Scientist: What is the target, and where does the antibody sit?

Colleague: It is a bacterial UPF0033 domain-containing protein. The antibody Fv covers a largely helical surface bordered by strands and loops. All structures and binding outcomes here come from computational prediction, not measurement.

Scientist: The target sequence is: MNTVLDKDVLEESERKFRAQEVDKELNLKGKVCPYTFIESMLALEDMEIGDVLRVIVDYPPAVCDVPKSLKNEGYEILDVRPVNETDWAILVKNTEFK

The starting Fv, numbered sequentially along each chain, is: VH: EVKLHQSGAELVNPGASVKISCKAPGYTDDVNLYEWVKQRPGHGLEWIGEIAEALNYINYNEKFKDKATFTADTSSNTAYMQLSSLTSDDSAVYYCAKDAYDYWGQGTTVTVSS VL: DIELTQSPSSMYASLGERVTITCKASQDIEFALNWFQQKPGKSPKTLIYHAKFLQDGVPSRFSGSGSGQDYSLIISSLEFEDMGIYYCLQNSKRPSTFGGGTKLELK

This is the structural model for those sequences.
């Protein structure tokens, strides 16, 4: 049985995280909703279409809220994964929306 | 439209317990945040709490901390809420919601007999 | 706990009318406010999230505004299908709390 907190699963996720190629990383540890979503969207607006943003969060509700809210605004969520026991990475492609 | 499916209505005696299920259809994300909400006629909506099993995260409204217990089964895409020591005040419709209230269940009516 | 006060508690409005429903929080909730519609016998449906963002699939006649403690749901031109009860929810601070609801009826 594999869980997010399983040591082997976490180690594999951390390896995949380190292998990601991104155009910008946004560290939102310590932030809560809706600022985690709002700051992510502001960062995407300053990036080129097709660029990849990686967002780091440590607030559990934001791990669900940020991908959902960005999808609703037309951005593409490429990946959501743990970085360590407390931090999560959300990988977002800057797509032209609307 | 994707909807959550909740278990059926319950008619129970005071002091009993019930366990309400909330099943998400088909494919789900690796991380799911479920919300539980109580609605009584004339009392509006009350937030009971939330659970994200993949994050080892549960947050109960203090008002319900001794009343409700959340669990989830990721393999079946199902969240559960158990209500214990039921009284007439627990008679209500109970909703689950998922992904920042993007999806709502149809509601489960619990009636505690007198 | 953060209290939400909705106004009005009920109202009548005509088709095509602009409708405004307000939600006042007991403290700054920093845009962490959702609006829901509930029709009789149905579960709630999300209209607006994060104070001003339209949920996918919701008609554009719905909009949200506000900041700090004062938020509004606006229906630019009321339609028959908009009858129901409207709720605000804050999720700025746990426990999340709902407003008392606003019943919207057609004249």
């Amino acid at each position: 049985m594999n869980t997010v907190l399983d040591k082997d699963v976490l180690e594999e996720s951390e390896r995949k995280f380190r292998a990601q190629e991104v155009d910008k990383e946004l560290n939102l540890k310590g932030k809560v909703c809706p600022y985690t979503f709002i700051e992510s969207m502001l960062a995407l607006e300053d990036m080129e279409i097709g660029d990849v943003l990686r967002v780091i969060v440590d607030y559990p509700p934001a791990v669900c809220d940020v991908p959902k809210s960005l999808k609703n605004e037309g951005y593409e969520i490429l990946d959501v994964r743990p970085v360590n026991e407390t931090d999560w990475a959300i990988l977002v492609k800057n797509t032209e929306f609307k | 439209e994707v909807k959550l499916h909740q278990s059926g209505a319950e008619l129970v005696n005071p002091g009993a317990s019930v366990k309400i299920s909330c099943k998400a259809p088909g494919y789900t994300d690796d991380v799911n945040l479920y919300e539980w909400v109580k609605q009584r006629p004339g009392h509006g909506l009350e937030w009971i709490g939330e659970i994200a099993e993949a994050l080892n995260y549960i947050n109960y409204n203090e008002k319900f901390k001794d009343k409700a217990t959340f669990t989830a089964d990721t393999s079946s895409n199902t969240a559960y809420m158990q209500l214990s020591s039921l009284t007439s005040d627990d008679s209500a419709v109970y909703y689950c919601a998922k992904d920042a209230y993007d999806y709502w269940g149809q509601g489960t009516t619990v009636t505690v007999s007198s | 706990d953060i209290e939400l006060t909705q106004s009005p508690s009920s109202m009548y409005a005509s088709l095509g009318e602009r409708v405004t429903i307000t939600c006042k929080a007991s403290q700054d909730i920093e845009f962490a406010l959702n609006w829901f519609q509930q029709k009789p016998g149905k579960s709630p449906k999300t209209l607006i999230y994060h104070a001003k963002f339209l949920q996918d699939g919701v008609p554009s006649r719905f909009s949200g505004s506000g900041s700090g403690q004062d938020y509004s749901l606006i229906i630019s031109s009321l339609e028959f299908e908009d009858m129901g009860i409207y709720y605000c929810l804050q999720n700025s601070k746990r426990p999340s709390t709902f407003g008392g609801g606003t019943k919207l009826e057609l004249k």

With that as the template, what does light-chain F31P do?

Colleague: Light-chain Phe31 only grazes target Pro34. Predicted affinity is much lower with proline, and the variant has no reliable pose. Proline may distort the loop's backbone.

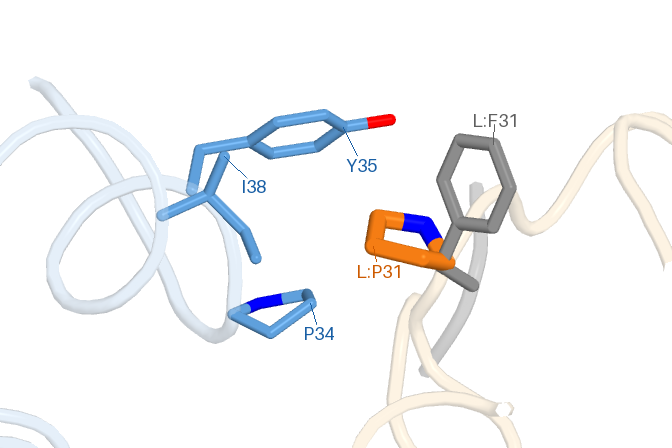
Light-chain F31P near target Pro34, Tyr35 and Ile38, with the old side chain gray, the new one orange and target residues blue. Here and below, any dashes link polar atoms that lie close in one sampled model; the text goes by what most predictions agree on, which may be fewer bonds.

Scientist: What about light-chain R94Y?

Colleague: The arginine brushes target Tyr59 and Pro61. This change is expected to hurt. The variant's placement is uncertain, and those faint contacts don't explain the loss.

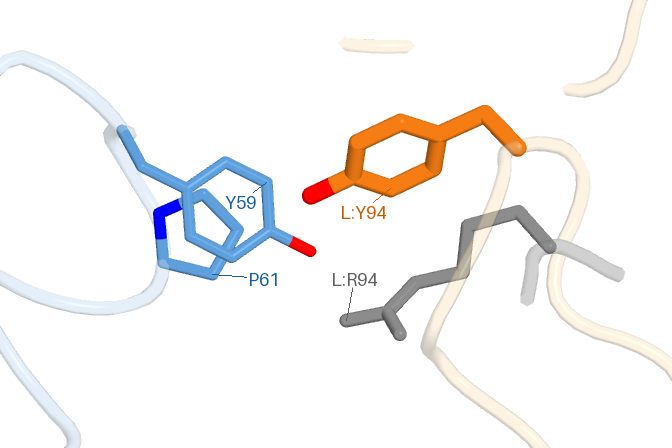
Light-chain R94Y beside target Tyr59 and Pro61.

Scientist: And heavy-chain A54R+L55Y?

Colleague: Heavy-chain Ala54 rests on target Val4, while its neighbor Leu55 nestles against target Pro60, Val63 and Trp88. The modelled interface deteriorates sharply, leaving no dependable pose. The larger side chains may crowd this nonpolar patch, though neither can be blamed individually.

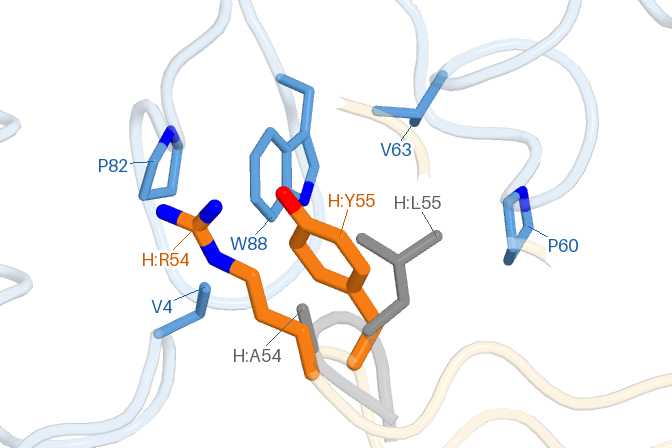
Heavy-chain A54R+L55Y laid onto the template's pose, near target Val4, Pro60, Val63 and Trp88.

Scientist: How does heavy-chain Y57R fare?

Colleague: The tyrosine lies against target Pro60 and Pro61. Predicted binding is greatly reduced, and the new contacts are unclear. Aromatic rings stack well on prolines, so a flexible, charged arginine is probably a poor substitute.

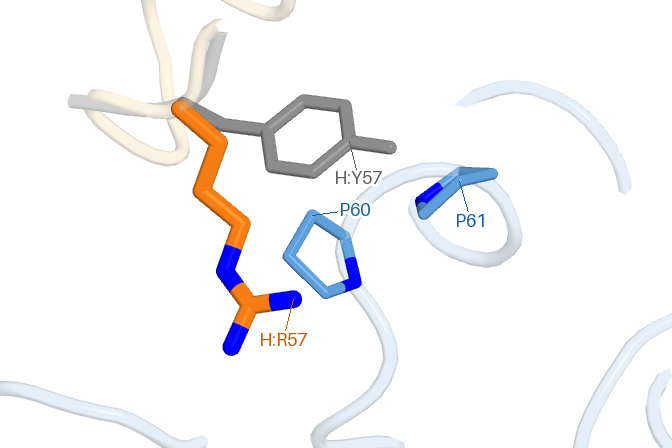
Heavy-chain Y57R overlaid on the template's pose, by target Pro60 and Pro61.

Scientist: What happens with heavy-chain D30F+L33T?

Colleague: The aspartate just reaches target Val80, and the leucine sits on target Pro61 and Cys64. Predicted binding is essentially unchanged, so the template stays. Heavy-chain Phe30 meets target Ile77, Asp79 and Val80, and heavy-chain Asp29 gains a salt bridge to target Lys71, but the threonine keeps only target Cys64. The gains and loss may cancel.

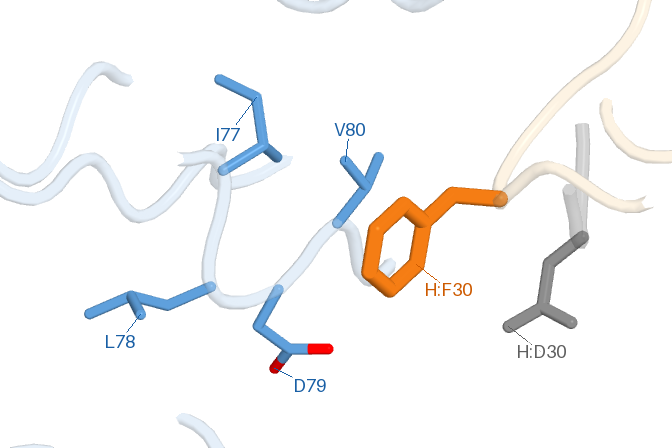
Heavy-chain D30F near target Ile77, Asp79 and Val80.

Scientist: And heavy-chain Y57F + light-chain E30V?

Colleague: The tyrosine covers target Pro60 and Pro61, and the glutamate leans on target Tyr35. Predicted affinity is far lower, with no trustworthy pose. Phenylalanine keeps the ring, so the missing hydroxyl, the light-chain change, or both could be responsible.

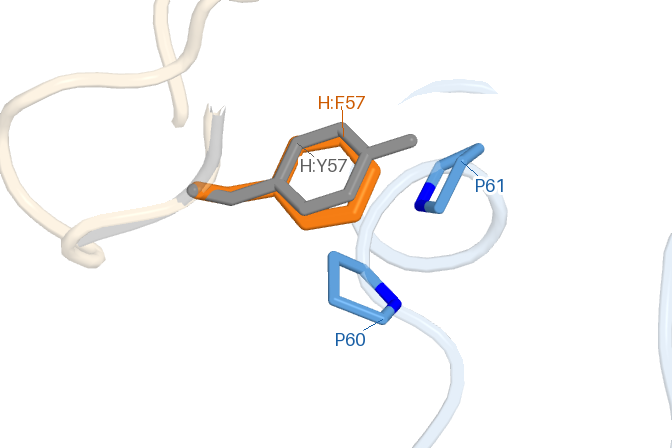
Heavy-chain Y57F laid onto the template's pose, beside target Pro60 and Pro61.

Scientist: What does heavy-chain V31I+E50S do?

Colleague: The valine fits against target Val63, Cys64 and Trp88, while the glutamate skims target Pro61. The pair is expected to hurt badly, and the complex becomes uncertain. Isoleucine might overfill a snug site, or losing the glutamate might unsettle nearby loops.

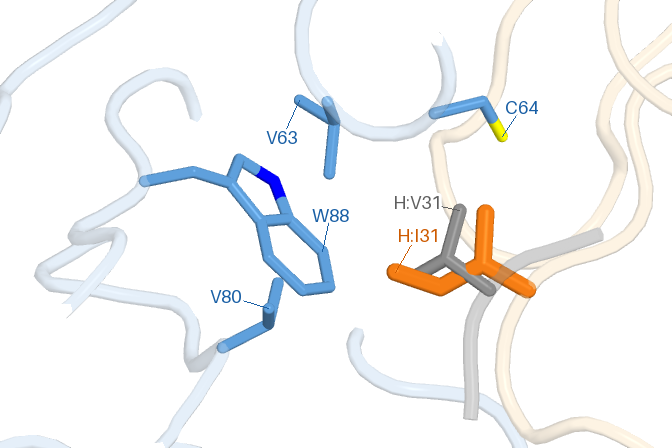
Heavy-chain V31I among target Val63, Cys64, Val80 and Trp88.

Scientist: How about heavy-chain N32Q+L55A?

Colleague: The asparagine lightly contacts target Cys64, and the leucine occupies the target's Pro60, Val63 and Trp88 patch. Predicted binding is reduced. Glutamine finds no lasting contact and alanine retains only target Trp88, although heavy-chain Asp30 gains a salt bridge to target Lys71. Lost nonpolar packing plausibly outweighs that bridge.

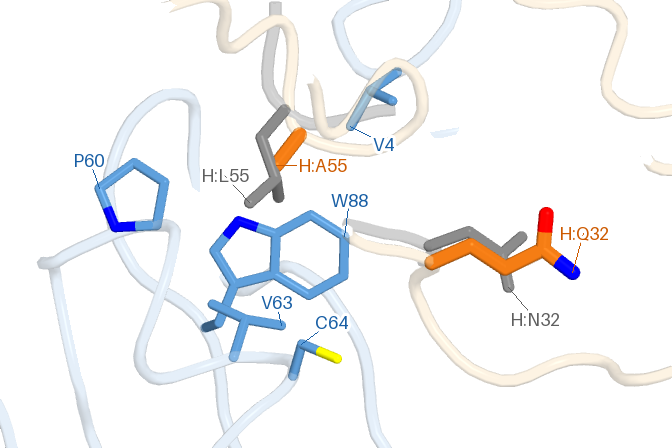
Heavy-chain N32Q+L55A near target Pro60, Val63, Cys64 and Trp88.

Scientist: And heavy-chain L33G+Y57S?

Colleague: The leucine contacts target Pro61 and Cys64, and the tyrosine target Pro60 and Pro61. The modelled interface deteriorates severely. No clear pose emerges, but shrinking both side chains probably strips the packing around those prolines.

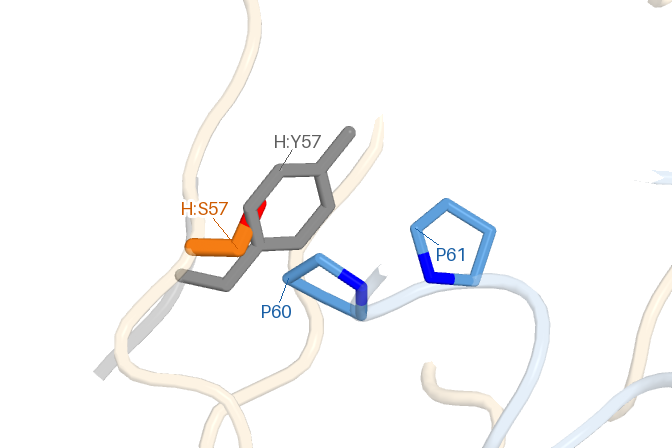
Heavy-chain Y57S overlaid on the template's pose, near target Pro60 and Pro61.

Scientist: What comes of heavy-chain L55A + light-chain F31V?

Colleague: The leucine engages target Pro60, Val63 and Trp88, while the phenylalanine brushes target Pro34. Predicted affinity is lower, and the placement is unreliable. Shortening the leucine may again cost packing, but its effect isn't isolated.

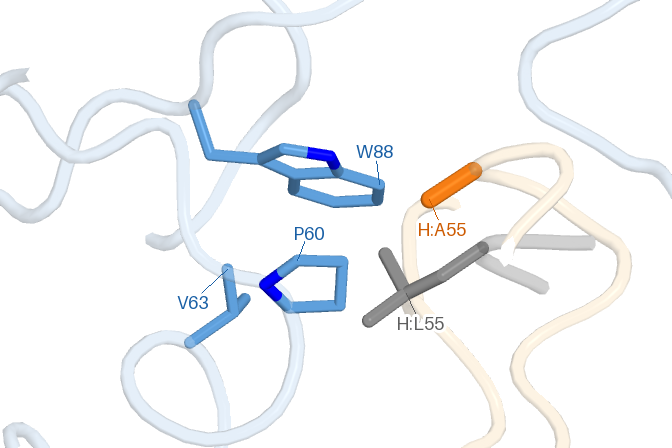
Heavy-chain L55A beside target Pro60, Val63 and Trp88.

Scientist: What about heavy-chain D99M?

Colleague: The aspartate has only marginal contact with target Lys68. Methionine is expected to hurt greatly, and yields no convincing pose. The contacts don't account for that; perhaps the aspartate supports its own loop's shape.

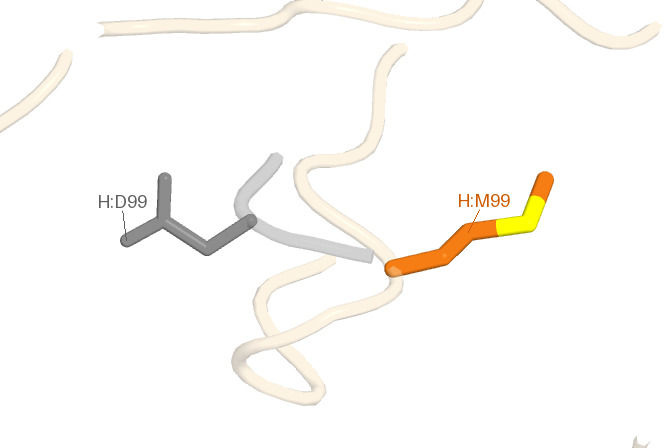
Heavy-chain D99M laid onto the template's pose, with no target residue close enough to draw.

Scientist: And heavy-chain Y57K?

Colleague: This replaces the ring resting on target Pro60 and Pro61. Predicted binding is strongly reduced, with the pose unresolved. Like arginine, lysine presumably cannot reproduce tyrosine's fit over the prolines.

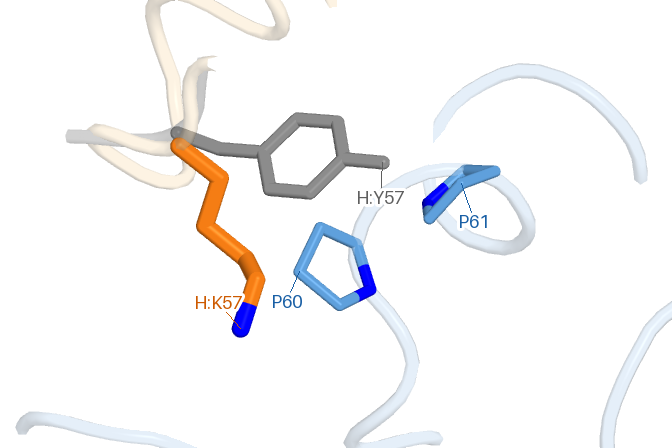
Heavy-chain Y57K overlaid on the template's pose, beside target Pro60 and Pro61.

Scientist: How does light-chain F31H do?

Colleague: The phenylalanine makes glancing contact with target Pro34. With histidine, predicted affinity is much lower. There is no dependable pose, and so slight an original contact leaves the drop unexplained.

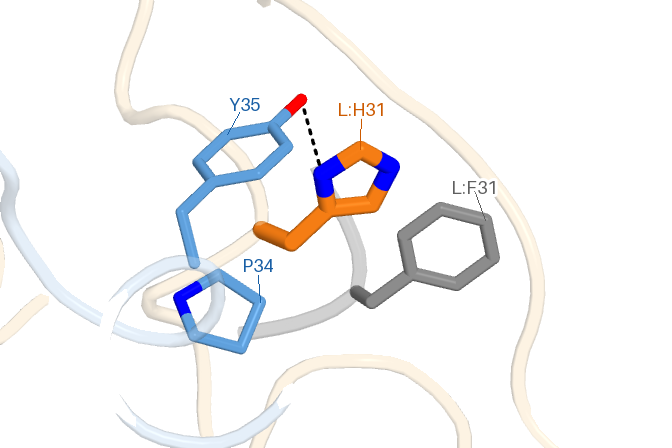
Light-chain F31H near target Pro34 and Tyr35.

Scientist: What about heavy-chain A100M?

Colleague: The alanine scarcely reaches target Asp65 and Lys68. The modelled interface improves, and this variant becomes the template. Methionine presses against both residues, and heavy-chain Asp30 gains a salt bridge to target Lys71. The longer, flexible side chain probably fills space that alanine leaves empty.

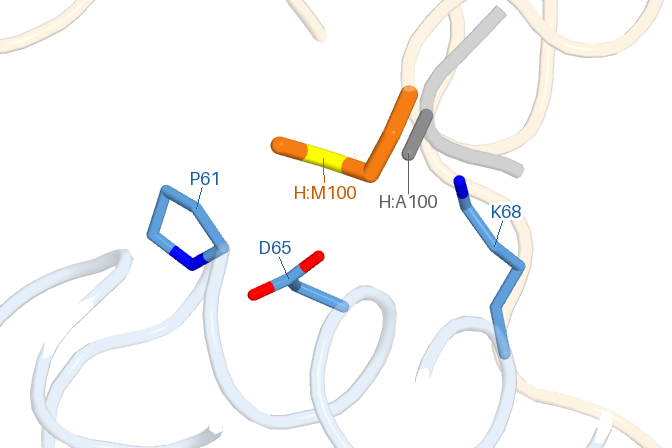
Heavy-chain A100M beside target Pro61, Asp65 and Lys68.

Scientist: And heavy-chain L33Y + light-chain F31G on that template?

Colleague: The leucine rests on target Pro61 and Cys64, and the phenylalanine grazes target Pro34. Predicted affinity is higher, so both changes carry forward. Each new residue keeps its predecessor's contacts. Heavy-chain Met100 now also reaches target Pro61 and Cys64, while the salt bridge to target Lys71 disappears. Tyrosine may tighten the local packing, or glycine may let the antibody settle differently, but neither earns the credit alone.

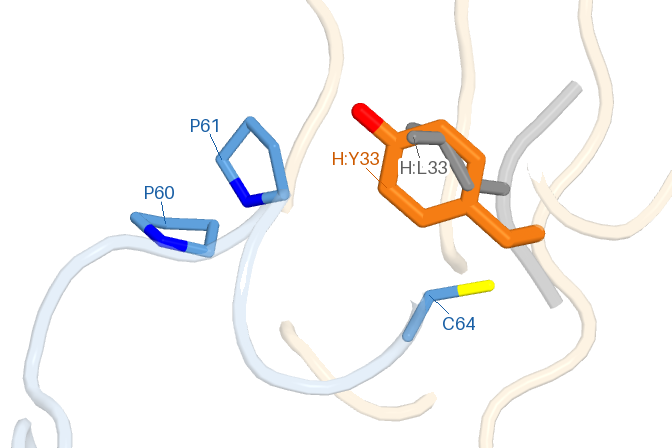
Heavy-chain L33Y near target Pro60, Pro61 and Cys64.

Scientist: What does heavy-chain N56G do?

Colleague: The asparagine lies against target Leu5. Predicted binding is improved, and the change joins the template. Heavy-chain Gly56 and Leu55 both form backbone-to-backbone hydrogen bonds with target Asn2, and that leucine also meets target Met1. Glycine's small size and flexibility probably let the loop align with the target's N-terminus.

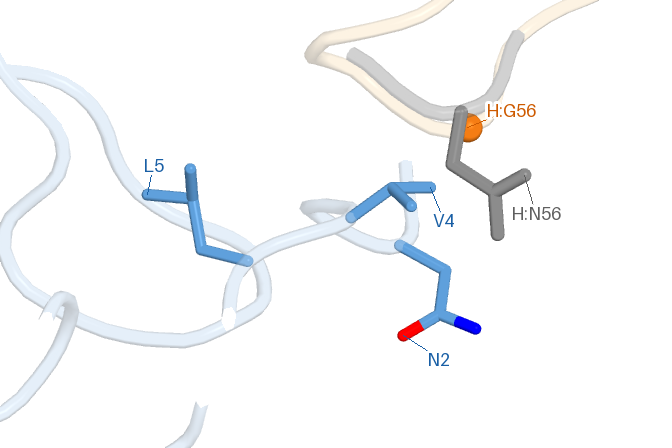
Heavy-chain N56G beside target Asn2, Val4 and Leu5.

Scientist: Which design is best overall?

Colleague: The one carrying heavy-chain L33Y+N56G+A100M and light-chain F31G. Its predicted affinity is far higher than the starting design's, and its interface is modelled with confidence.

Its sequence is: VH: EVKLHQSGAELVNPGASVKISCKAPGYTDDVNYYEWVKQRPGHGLEWIGEIAEALGYINYNEKFKDKATFTADTSSNTAYMQLSSLTSDDSAVYYCAKDMYDYWGQGTTVTVSS VL: DIELTQSPSSMYASLGERVTITCKASQDIEGALNWFQQKPGKSPKTLIYHAKFLQDGVPSRFSGSGSGQDYSLIISSLEFEDMGIYYCLQNSKRPSTFGGGTKLELK

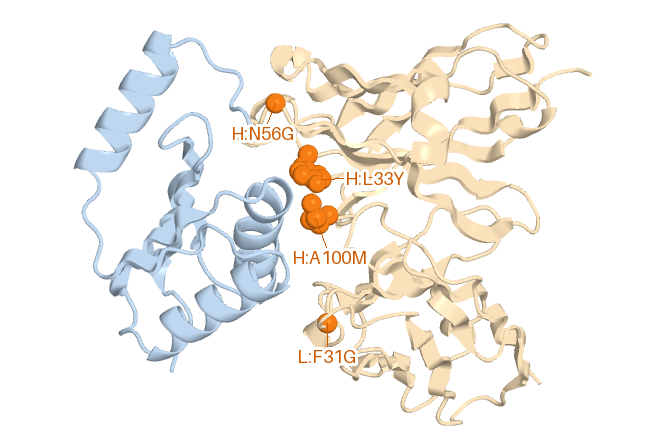
The whole final complex, with the target pale blue, the antibody pale orange and side chains that differ from the start as orange spheres.

Scientist: So what does this target want from a binder?

Colleague: The predictions favor close packing over target Pro60, Pro61, Val63, Cys64 and Trp88. The heavy chain supplies it through aromatic Tyr33 and Tyr57, medium-sized nonpolar Leu55, and long, flexible Met100, which extends to target Asp65 and Lys68. They also favor heavy-chain Gly56 for backbone pairing with the target's N-terminus, while acidic heavy-chain Asp102 forms a salt bridge with target Lys68.

Light-chain Tyr49, His50 and Phe53 gather their rings around target Phe37. The histidine hydrogen-bonds to target Asp65 and Ser69, and the tyrosine to target Asn72 and Glu73, though no variant tests these three positions.

The predictions argue against positive charge at heavy-chain position 57, methionine at heavy-chain 99 and tyrosine at light-chain 94. Paired changes also caution against enlarging or shrinking heavy-chain Leu55. At light-chain position 31, proline and histidine are disfavored, and the support for glycine comes only in combination with heavy-chain Tyr33.